# Side-chain changes in a minibinder against peroxiredoxin-6

The target is peroxiredoxin-6.

Target sequence: MSGGLLLGDEAPNFEANTTVGRIRFHDFLGDSWGILFSHPRDFTPVCTTELGRAAKLAPEFAKRNVKLIALSIDSVEDHLAWSEDINAYNCEEPTEKLPFPIIDDKNRDLAILLKDEKGMPVTARVVFVFGPDKKLKLSIFYPATTGRNFDEILRVVISLQLTAEKSVATPADWKDGDSVMVLPTIPEEEAKKLFPKGVFTKELPSGKKSLRYTP

Starting binder sequence: DELNRLLSDAVLQRLQVIQMRKDGEDPNSPQYKKARRRAIRMLREALAAVEAELKALEDDGDDSEEGRKRRKRLRRMARIARRRLAELER

Co-folded model of the target and the binder:
Amino acid sequence: MSGGLLLGDEAPNFEANTTVGRIRFHDFLGDSWGILFSHPRDFTPVCTTELGRAAKLAPEFAKRNVKLIALSIDSVEDHLAWSEDINAYNCEEPTEKLPFPIIDDKNRDLAILLKDEKGMPVTARVVFVFGPDKKLKLSIFYPATTGRNFDEILRVVISLQLTAEKSVATPADWKDGDSVMVLPTIPEEEAKKLFPKGVFTKELPSGKKSLRYTP
Amino acid sequence: DELNRLLSDAVLQRLQVIQMRKDGEDPNSPQYKKARRRAIRMLREALAAVEAELKALEDDGDDSEEGRKRRKRLRRMARIARRRLAELER
């Protein structure tokens, strides 16, 4: 049988029970970007720090039209009880609702459906970023012993949104606010029209003018 | 800030104690007892620090919006620490 979800694949339109009720995944996403992120188990320290960070950053995702949704094999009852620990970790009111739902995958149906690139169930620390077209744009697979950097997750989704809208690419170590690279397929005259702040070409040892930046 | 860090670390240490029991650790084992004592100490330290700052702010009587928000947050943090301590000390 085929392995997991590949870049460019359409997200499966699964139904699942969550902390906010039963959802159909494509209806949940609507016209938004979506981030589905799994964690191994509720009530564990690393997972608590991760979902705590996701909750802190939720406003930054929301203002960029990105919906967050978590997943583990724990029950909705466990997720709701655990949210009090996540909020306590953030020094917030423990009974406050988390700003994103958590999927109950106790039957492991989604963990199996969404297998990693080697065909292993997504029960560790996986991040899937879906665009508004419901297609997978990026996936990151972490081992259980490496907590995820949610500032990095935010950074990559900002890059994906920018590059989906404009004919640019983000260079290595790019941060939001840095200059971006003009795609080499864009002719100079078109680039001038697209990027009124300027296009700056750097000389390469090869003599090629493919290294172009815009603020 | 430092108070947030103290409480956050204490909350995580308590979760480690809870995790040990979920994983079947004997509550009489030296490892469990050591982890539990550490969680209690960390919660007590966080609570004491929060209460000291809360008392200082109450003595100052700053009725500004910033002062009211800070005291409200400190009261919340104290409630969290007290509840988690009570759970561990049973």

The structures and binding outcomes described here all come from computational prediction, not from measurement.

## Glutamate in place of Asn4

The first mutant carries glutamate in place of Asn4, near the start of the binder's first helix. The modelled interface improves greatly over that of the starting design.

Asparagine lies against the target's Cys91, in a loop, and glutamate does the same. The one addition is elsewhere: Arg73, in the binder's third helix, now also touches Cys91. These contacts hardly account for so large an effect. Glutamate generally suits a helix better than asparagine does, and its negative charge is favorable near a helix's amino terminus, so it may steady this end of the binder. The change is kept, and this mutant becomes the baseline.

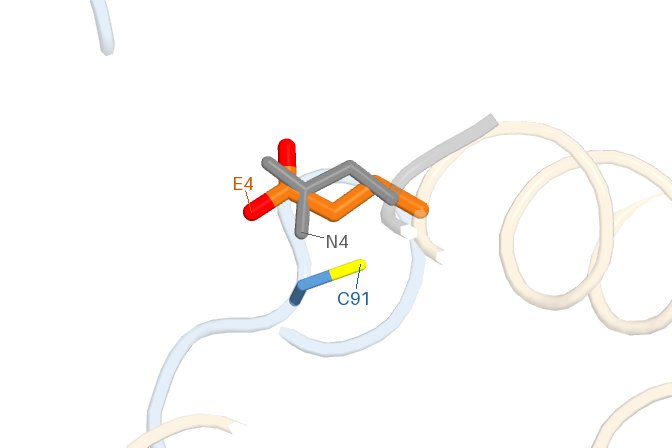
Glutamate in place of binder Asn4 beside the target's Cys91, with the old side chain in gray, the new one in orange and the target in blue. The close-ups each come from a single predicted structure, whose polar contacts are dashed; the text follows the consensus of the predictions, so the two can differ.

## Tyrosine in place of Arg14

With tyrosine in place of Arg14, in the first helix, the modelled interaction gets weaker.

The arginine forms a salt bridge with Asp85, on a helix of the target. Tyrosine has no positive charge to offer that carboxylate and finds no lasting contact of its own. The binder's Leu12 also loses touch with the target's Thr48. The likely lesson is that this position contributes through charge pairing, which an aromatic ring cannot replace. The baseline keeps Arg14.

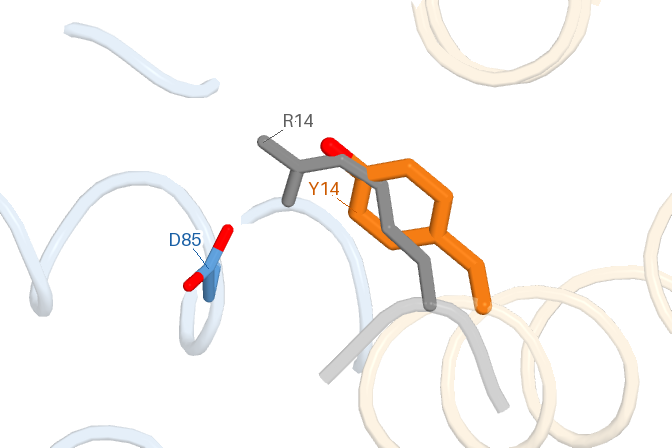
Tyrosine in place of binder Arg14, shown with the target's Asp85.

## Arginine in place of Gln19

Arginine in place of Gln19, farther along the first helix, is predicted to strengthen binding.

Glutamine contacts only Thr44 of the target. Arginine keeps that contact, extends along the same loop to Phe43, and donates a hydrogen bond to the backbone of Asp42. One turn away, the binder's Lys22 gains a salt bridge with the target's Asp78. The new side chain does sit close to the target's Arg41, a like charge, but the added contacts appear to outweigh the repulsion. Arginine is well built for such a site, with a long stem that can lie along a surface and a flat tip rich in hydrogen-bond donors. The baseline now carries both Glu4 and Arg19.

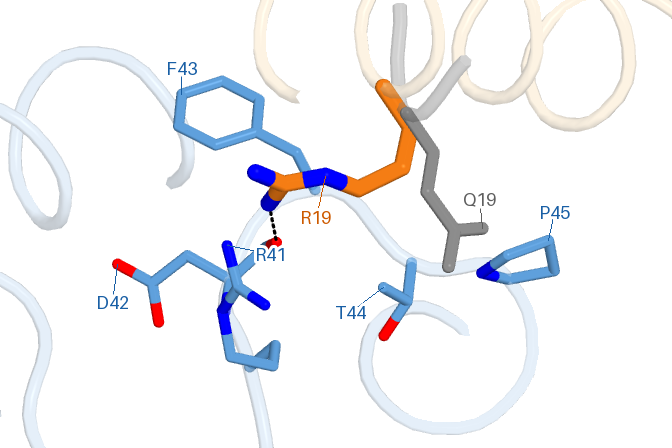
Arginine in place of binder Gln19, shown with the target's Arg41, Asp42, Phe43, Thr44 and Pro45.

## Aspartate in place of Ser8

This mutant has aspartate in place of Ser8, in the first helix. It is expected to be a much weaker binder than the baseline.

Serine rests against the target's Tyr89 and makes a hydrogen bond to its backbone. With aspartate, the prediction settles on no reliable arrangement of the complex, so the new contacts cannot be described. One plausible reading is that the site needs a small, neutral hydrogen-bond donor. Aspartate is larger, ordinarily cannot donate, and would be costly to bury against the target. Ser8 stays.

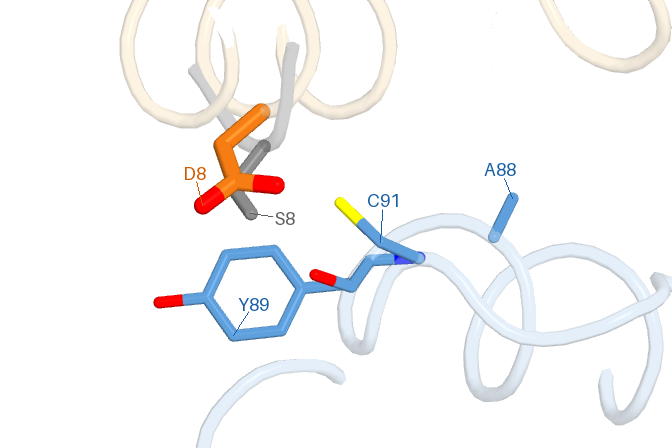
Aspartate in place of binder Ser8, shown with the target's Ala88, Tyr89 and Cys91.

## Isoleucine in place of Leu7

Isoleucine in place of Leu7, in the first helix, leaves the modelled interface essentially unchanged.

Both side chains lie against the target's Cys91. They have the same size and a similar nonpolar character, differing in where they branch, and this contact seems indifferent to that detail. With nothing gained, the baseline retains leucine.

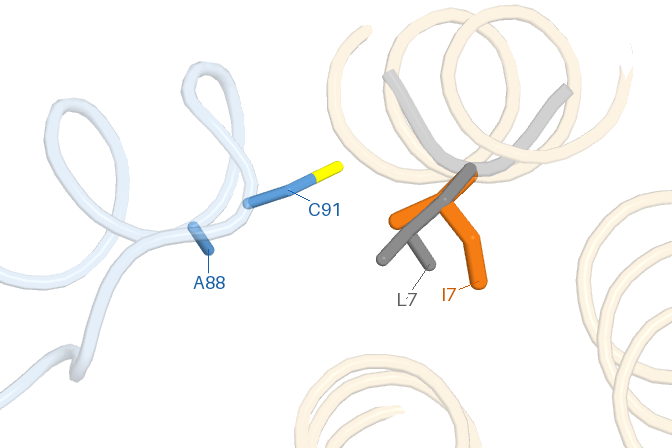
Isoleucine in place of binder Leu7, shown with the target's Ala88 and Cys91.

## Valine in place of Leu7

With valine in place of Leu7, the modelled interaction is about as strong as in the baseline.

Valine is a carbon smaller than leucine yet still reaches the target's Cys91. Taken with isoleucine, it suggests that position 7 supplies a simple nonpolar contact that does not depend on an exact fit. The change is not carried forward.

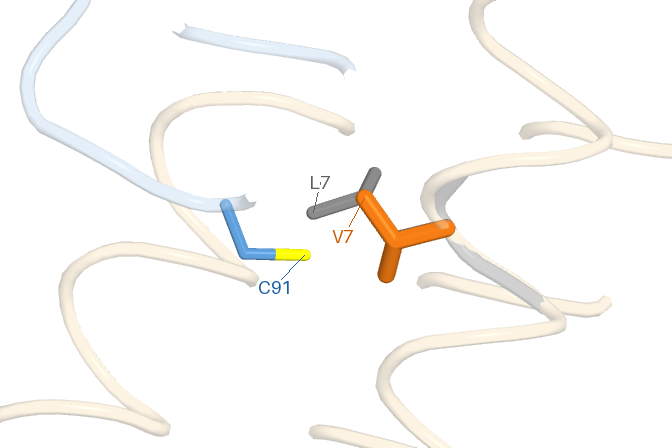
Valine in place of binder Leu7, shown with the target's Cys91.

## Tryptophan in place of Arg19

When the binder has tryptophan in place of Arg19, the modelled interface deteriorates sharply.

The indole ring lies against the target's Arg41 and Thr44, but arginine's hydrogen bond to the Asp42 backbone and its contact with Phe43 are gone. The binder's Asp23 also loses its salt bridge with Arg41. Removing the like-charge pairing is evidently not enough to compensate. The rigid ring probably cannot follow the loop as arginine does, and it may get between Arg41 and its acidic partner. Arg19 remains in the baseline.

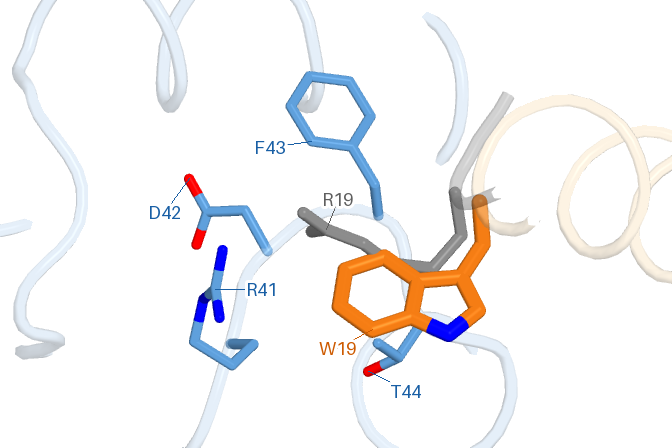
Tryptophan in place of binder Arg19, shown with the target's Arg41, Asp42, Phe43 and Thr44.

## Tyrosine in place of Arg76

Tyrosine in place of Arg76, in the third helix, is predicted to weaken binding considerably.

This arginine engages an acidic loop of the target in several ways. It lies along Glu92 and Glu93, forms a salt bridge with Glu92, and donates a hydrogen bond to the backbone of Cys91. Tyrosine only grazes Glu93. A neutral, stiff side chain appears poorly matched to a surface of carboxylates and backbone carbonyls, where a flexible cation can satisfy several partners at once. The change is discarded.

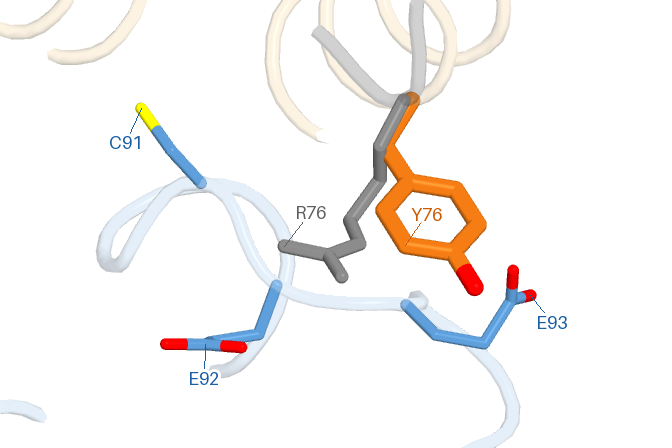
Tyrosine in place of binder Arg76, shown with the target's Cys91, Glu92 and Glu93.

## Phenylalanine in place of Leu12

The mutant with phenylalanine in place of Leu12, in the first helix, is expected to be a far weaker binder.

Leucine nestles among the target's Pro45, Thr48, Thr49 and Tyr89, where two helices come together. Phenylalanine keeps the threonines and the tyrosine but loses Pro45. Along the binder's helix, Leu7 parts from the target's Cys91 and Val11 from its Ala88. Binder residues Arg83 and Arg84 gain salt bridges with the target's Glu84, without making up the loss. This pattern suggests that the ring is too bulky for the site and shifts the binder on the surface. The baseline keeps Leu12.

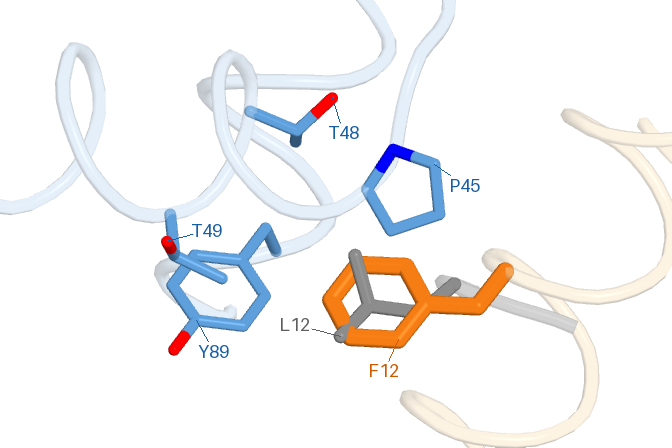
Phenylalanine in place of binder Leu12, shown with the target's Pro45, Thr48, Thr49 and Tyr89.

## Tyrosine in place of Leu15

With tyrosine in place of Leu15, the next turn of the first helix, the modelled interaction gets much weaker.

Leucine contacts the target's Phe43, Thr48 and Asp85. Tyrosine trades Thr48 for Thr44 and adds a hydrogen bond to Asp85. In the binder's third helix, Arg83 gains a salt bridge with the target's Glu84, while Arg76 loses its bridge with Glu92. A new hydrogen bond can look attractive, but it must repay the cost of stripping water from both partners. Here the larger, more polar side chain probably also disturbs a fit that suits leucine, which is retained.

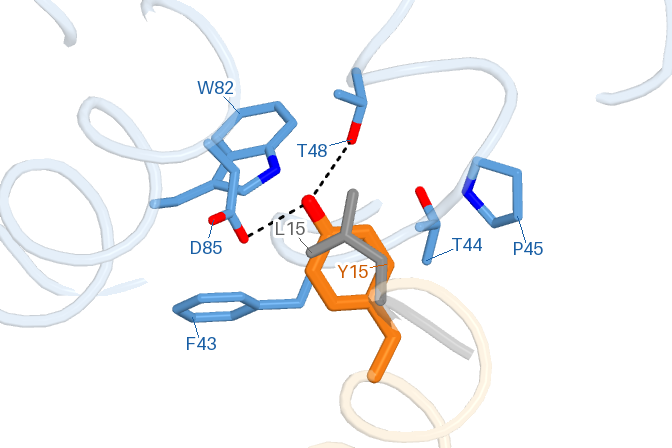
Tyrosine in place of binder Leu15, shown with the target's Phe43, Thr44, Pro45, Thr48, Trp82 and Asp85.

## Proline in place of Glu4

Proline in place of Glu4, near the start of the first helix, makes the modelled interface deteriorate markedly.

Glutamate lies against the target's Cys91, whereas proline scarcely reaches it. The losses spread to the binder's third helix: Ile80 leaves Cys91, and Arg76 gives up both its hydrogen bond to the Cys91 backbone and its salt bridge with Glu92. New contacts do form, between the binder's Val11 and the target's Asp85, and from the binder's Arg83 and Arg84 to the target's Glu84.

Proline lacks a backbone amide hydrogen and constrains the chain, so it may distort the start of the helix and change how the binder meets the Cys91 loop. That would agree with the earlier gain on moving from asparagine to the more helix-friendly glutamate. Glu4 stays.

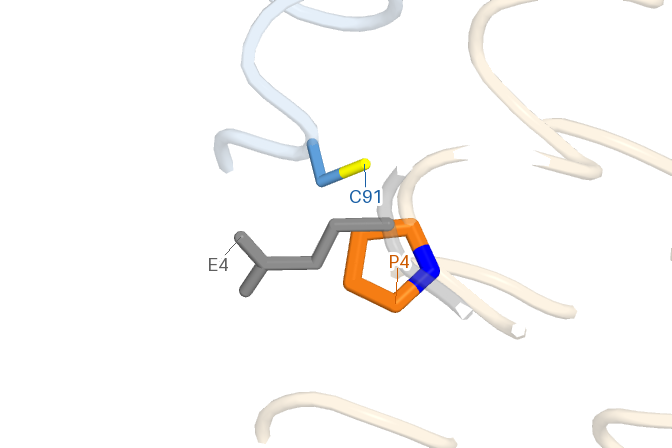
Proline in place of binder Glu4, shown with the target's Cys91.

## Tyrosine in place of Leu12

Placing tyrosine in place of Leu12 is predicted to weaken binding greatly.

Tyrosine holds on to the target's Pro45, Thr49 and Tyr89 but loses leucine's contact with Thr48. The binder's Arg83 again picks up a salt bridge with the target's Glu84. Phenylalanine and tyrosine thus each miss a different part of the site that leucine fills. Since both fare badly, the ring they share is a likelier cause than tyrosine's hydroxyl. The baseline is unaltered.

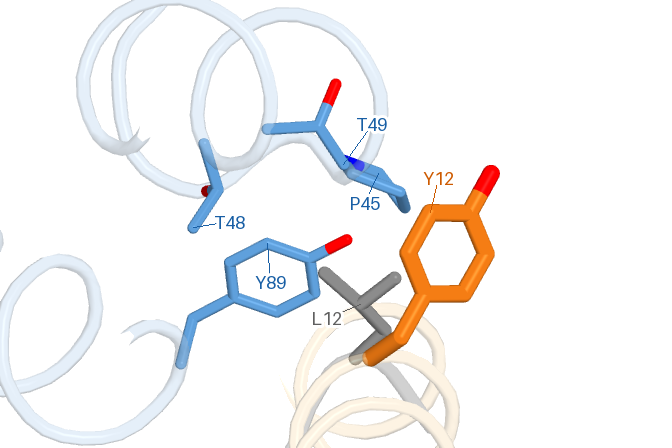
Tyrosine in place of binder Leu12, shown with the target's Pro45, Thr48, Thr49 and Tyr89.

## Asparagine in place of Arg79

Asparagine in place of Arg79, in the third helix, makes little difference to the modelled interaction.

The arginine's salt bridge with the target's Glu93 disappears, and the shorter, neutral asparagine makes no persistent contact. The binder's Arg76 also loses its hydrogen bond to the Cys91 backbone. The contacts alone do not explain why these losses cost so little. The bridge may be exposed to water, where charge pairs often contribute only modestly. The baseline keeps Arg79.

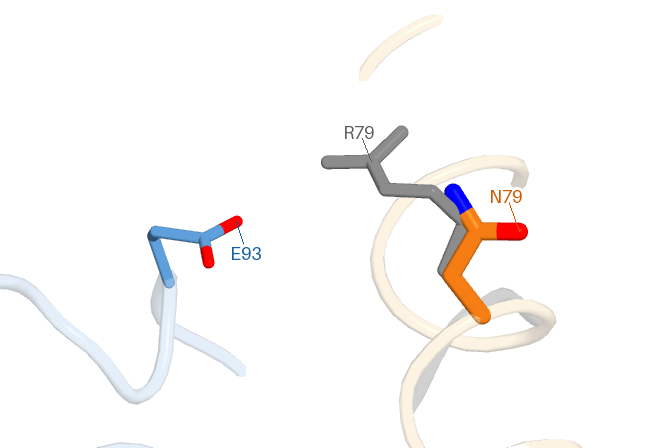
Asparagine in place of binder Arg79, shown with the target's Glu93.

## Lysine in place of Arg44

A mutant with lysine in place of Arg44, in the binder's second helix, is expected to bind about as well as the baseline.

Neither side chain has a stable contact with the target. The change preserves a positive charge and good helix-forming character away from the interface, which probably explains its lack of effect. It is not adopted.

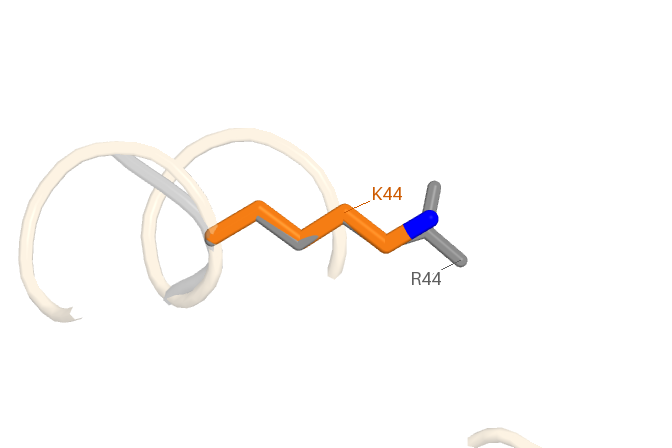
Lysine in place of binder Arg44, with no target residue near enough to be drawn.

## Lysine in place of Arg19

With lysine in place of Arg19, in the first helix, the modelled interaction becomes far weaker.

Lysine contacts only the target's Thr44, as the original glutamine did. The hydrogen bond to the Asp42 backbone and the contact with Phe43 vanish, and the binder's Ile18 loses Phe43 as well. Positive charge alone therefore seems insufficient. Among glutamine, tryptophan, lysine and arginine, only arginine engages both the Asp42 backbone and Phe43 from this position, which points to the reach and shape of its guanidinium group. Arg19 is retained.

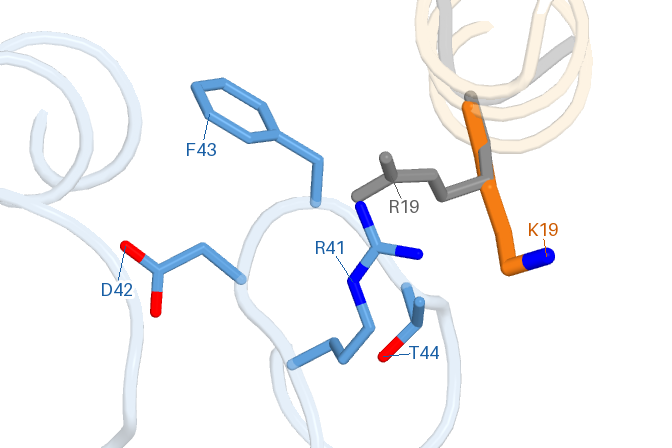
Lysine in place of binder Arg19, shown with the target's Arg41, Asp42, Phe43 and Thr44.

## The resulting design

The best design overall carries glutamate in place of Asn4 and arginine in place of Gln19. It is expected to be a much stronger binder than the starting design, and its interface is predicted with confidence.

Final binder sequence: DELERLLSDAVLQRLQVIRMRKDGEDPNSPQYKKARRRAIRMLREALAAVEAELKALEDDGDDSEEGRKRRKRLRRMARIARRRLAELER

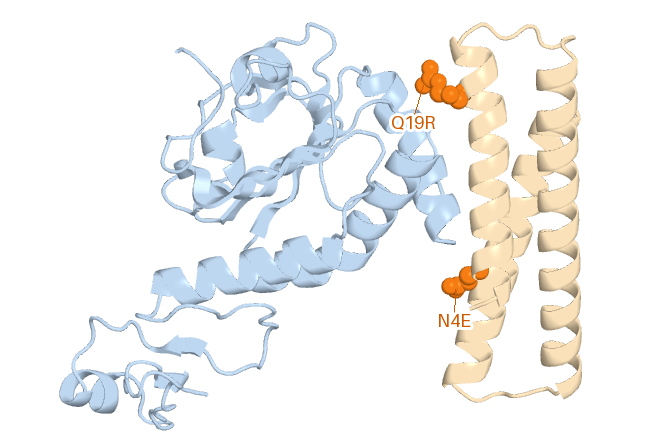
The final complex, with the target in pale blue, the binder in pale orange and the side chains that differ from the starting design as orange spheres.

## What the target wants from a binder

The predictions favor a first helix with compact side chains at the center of the interface. Binder Leu12 fits among the target's Pro45, Thr48, Thr49 and Tyr89, and Leu15 lies against its Phe43, Thr48 and Asp85. The aromatic replacements tried at these positions are strongly disfavored. Position 8 does well with serine, hydrogen-bonded to the backbone of the target's Tyr89, and aspartate is best avoided there. Beside the target's Cys91, position 4 favors glutamate over asparagine or proline, while position 7 accepts leucine, isoleucine or valine.

Around this center, the models favor arginine at particular binder positions: 14 for the target's Asp85, 76 for its Cys91–Glu93 loop, and 19 for its Asp42–Thr44 loop. Aromatic replacements are predicted to weaken binding at each, and at position 19 even lysine is no substitute. By contrast, binder position 79 tolerates asparagine and the remote position 44 tolerates lysine.

The predictions also caution against judging a change by a single new contact. Salt bridges to the target's Glu84 appear only in mutants that fare much worse overall. The favored design preserves the close fit of Ser8, Leu12 and Leu15 and adds contacts around it.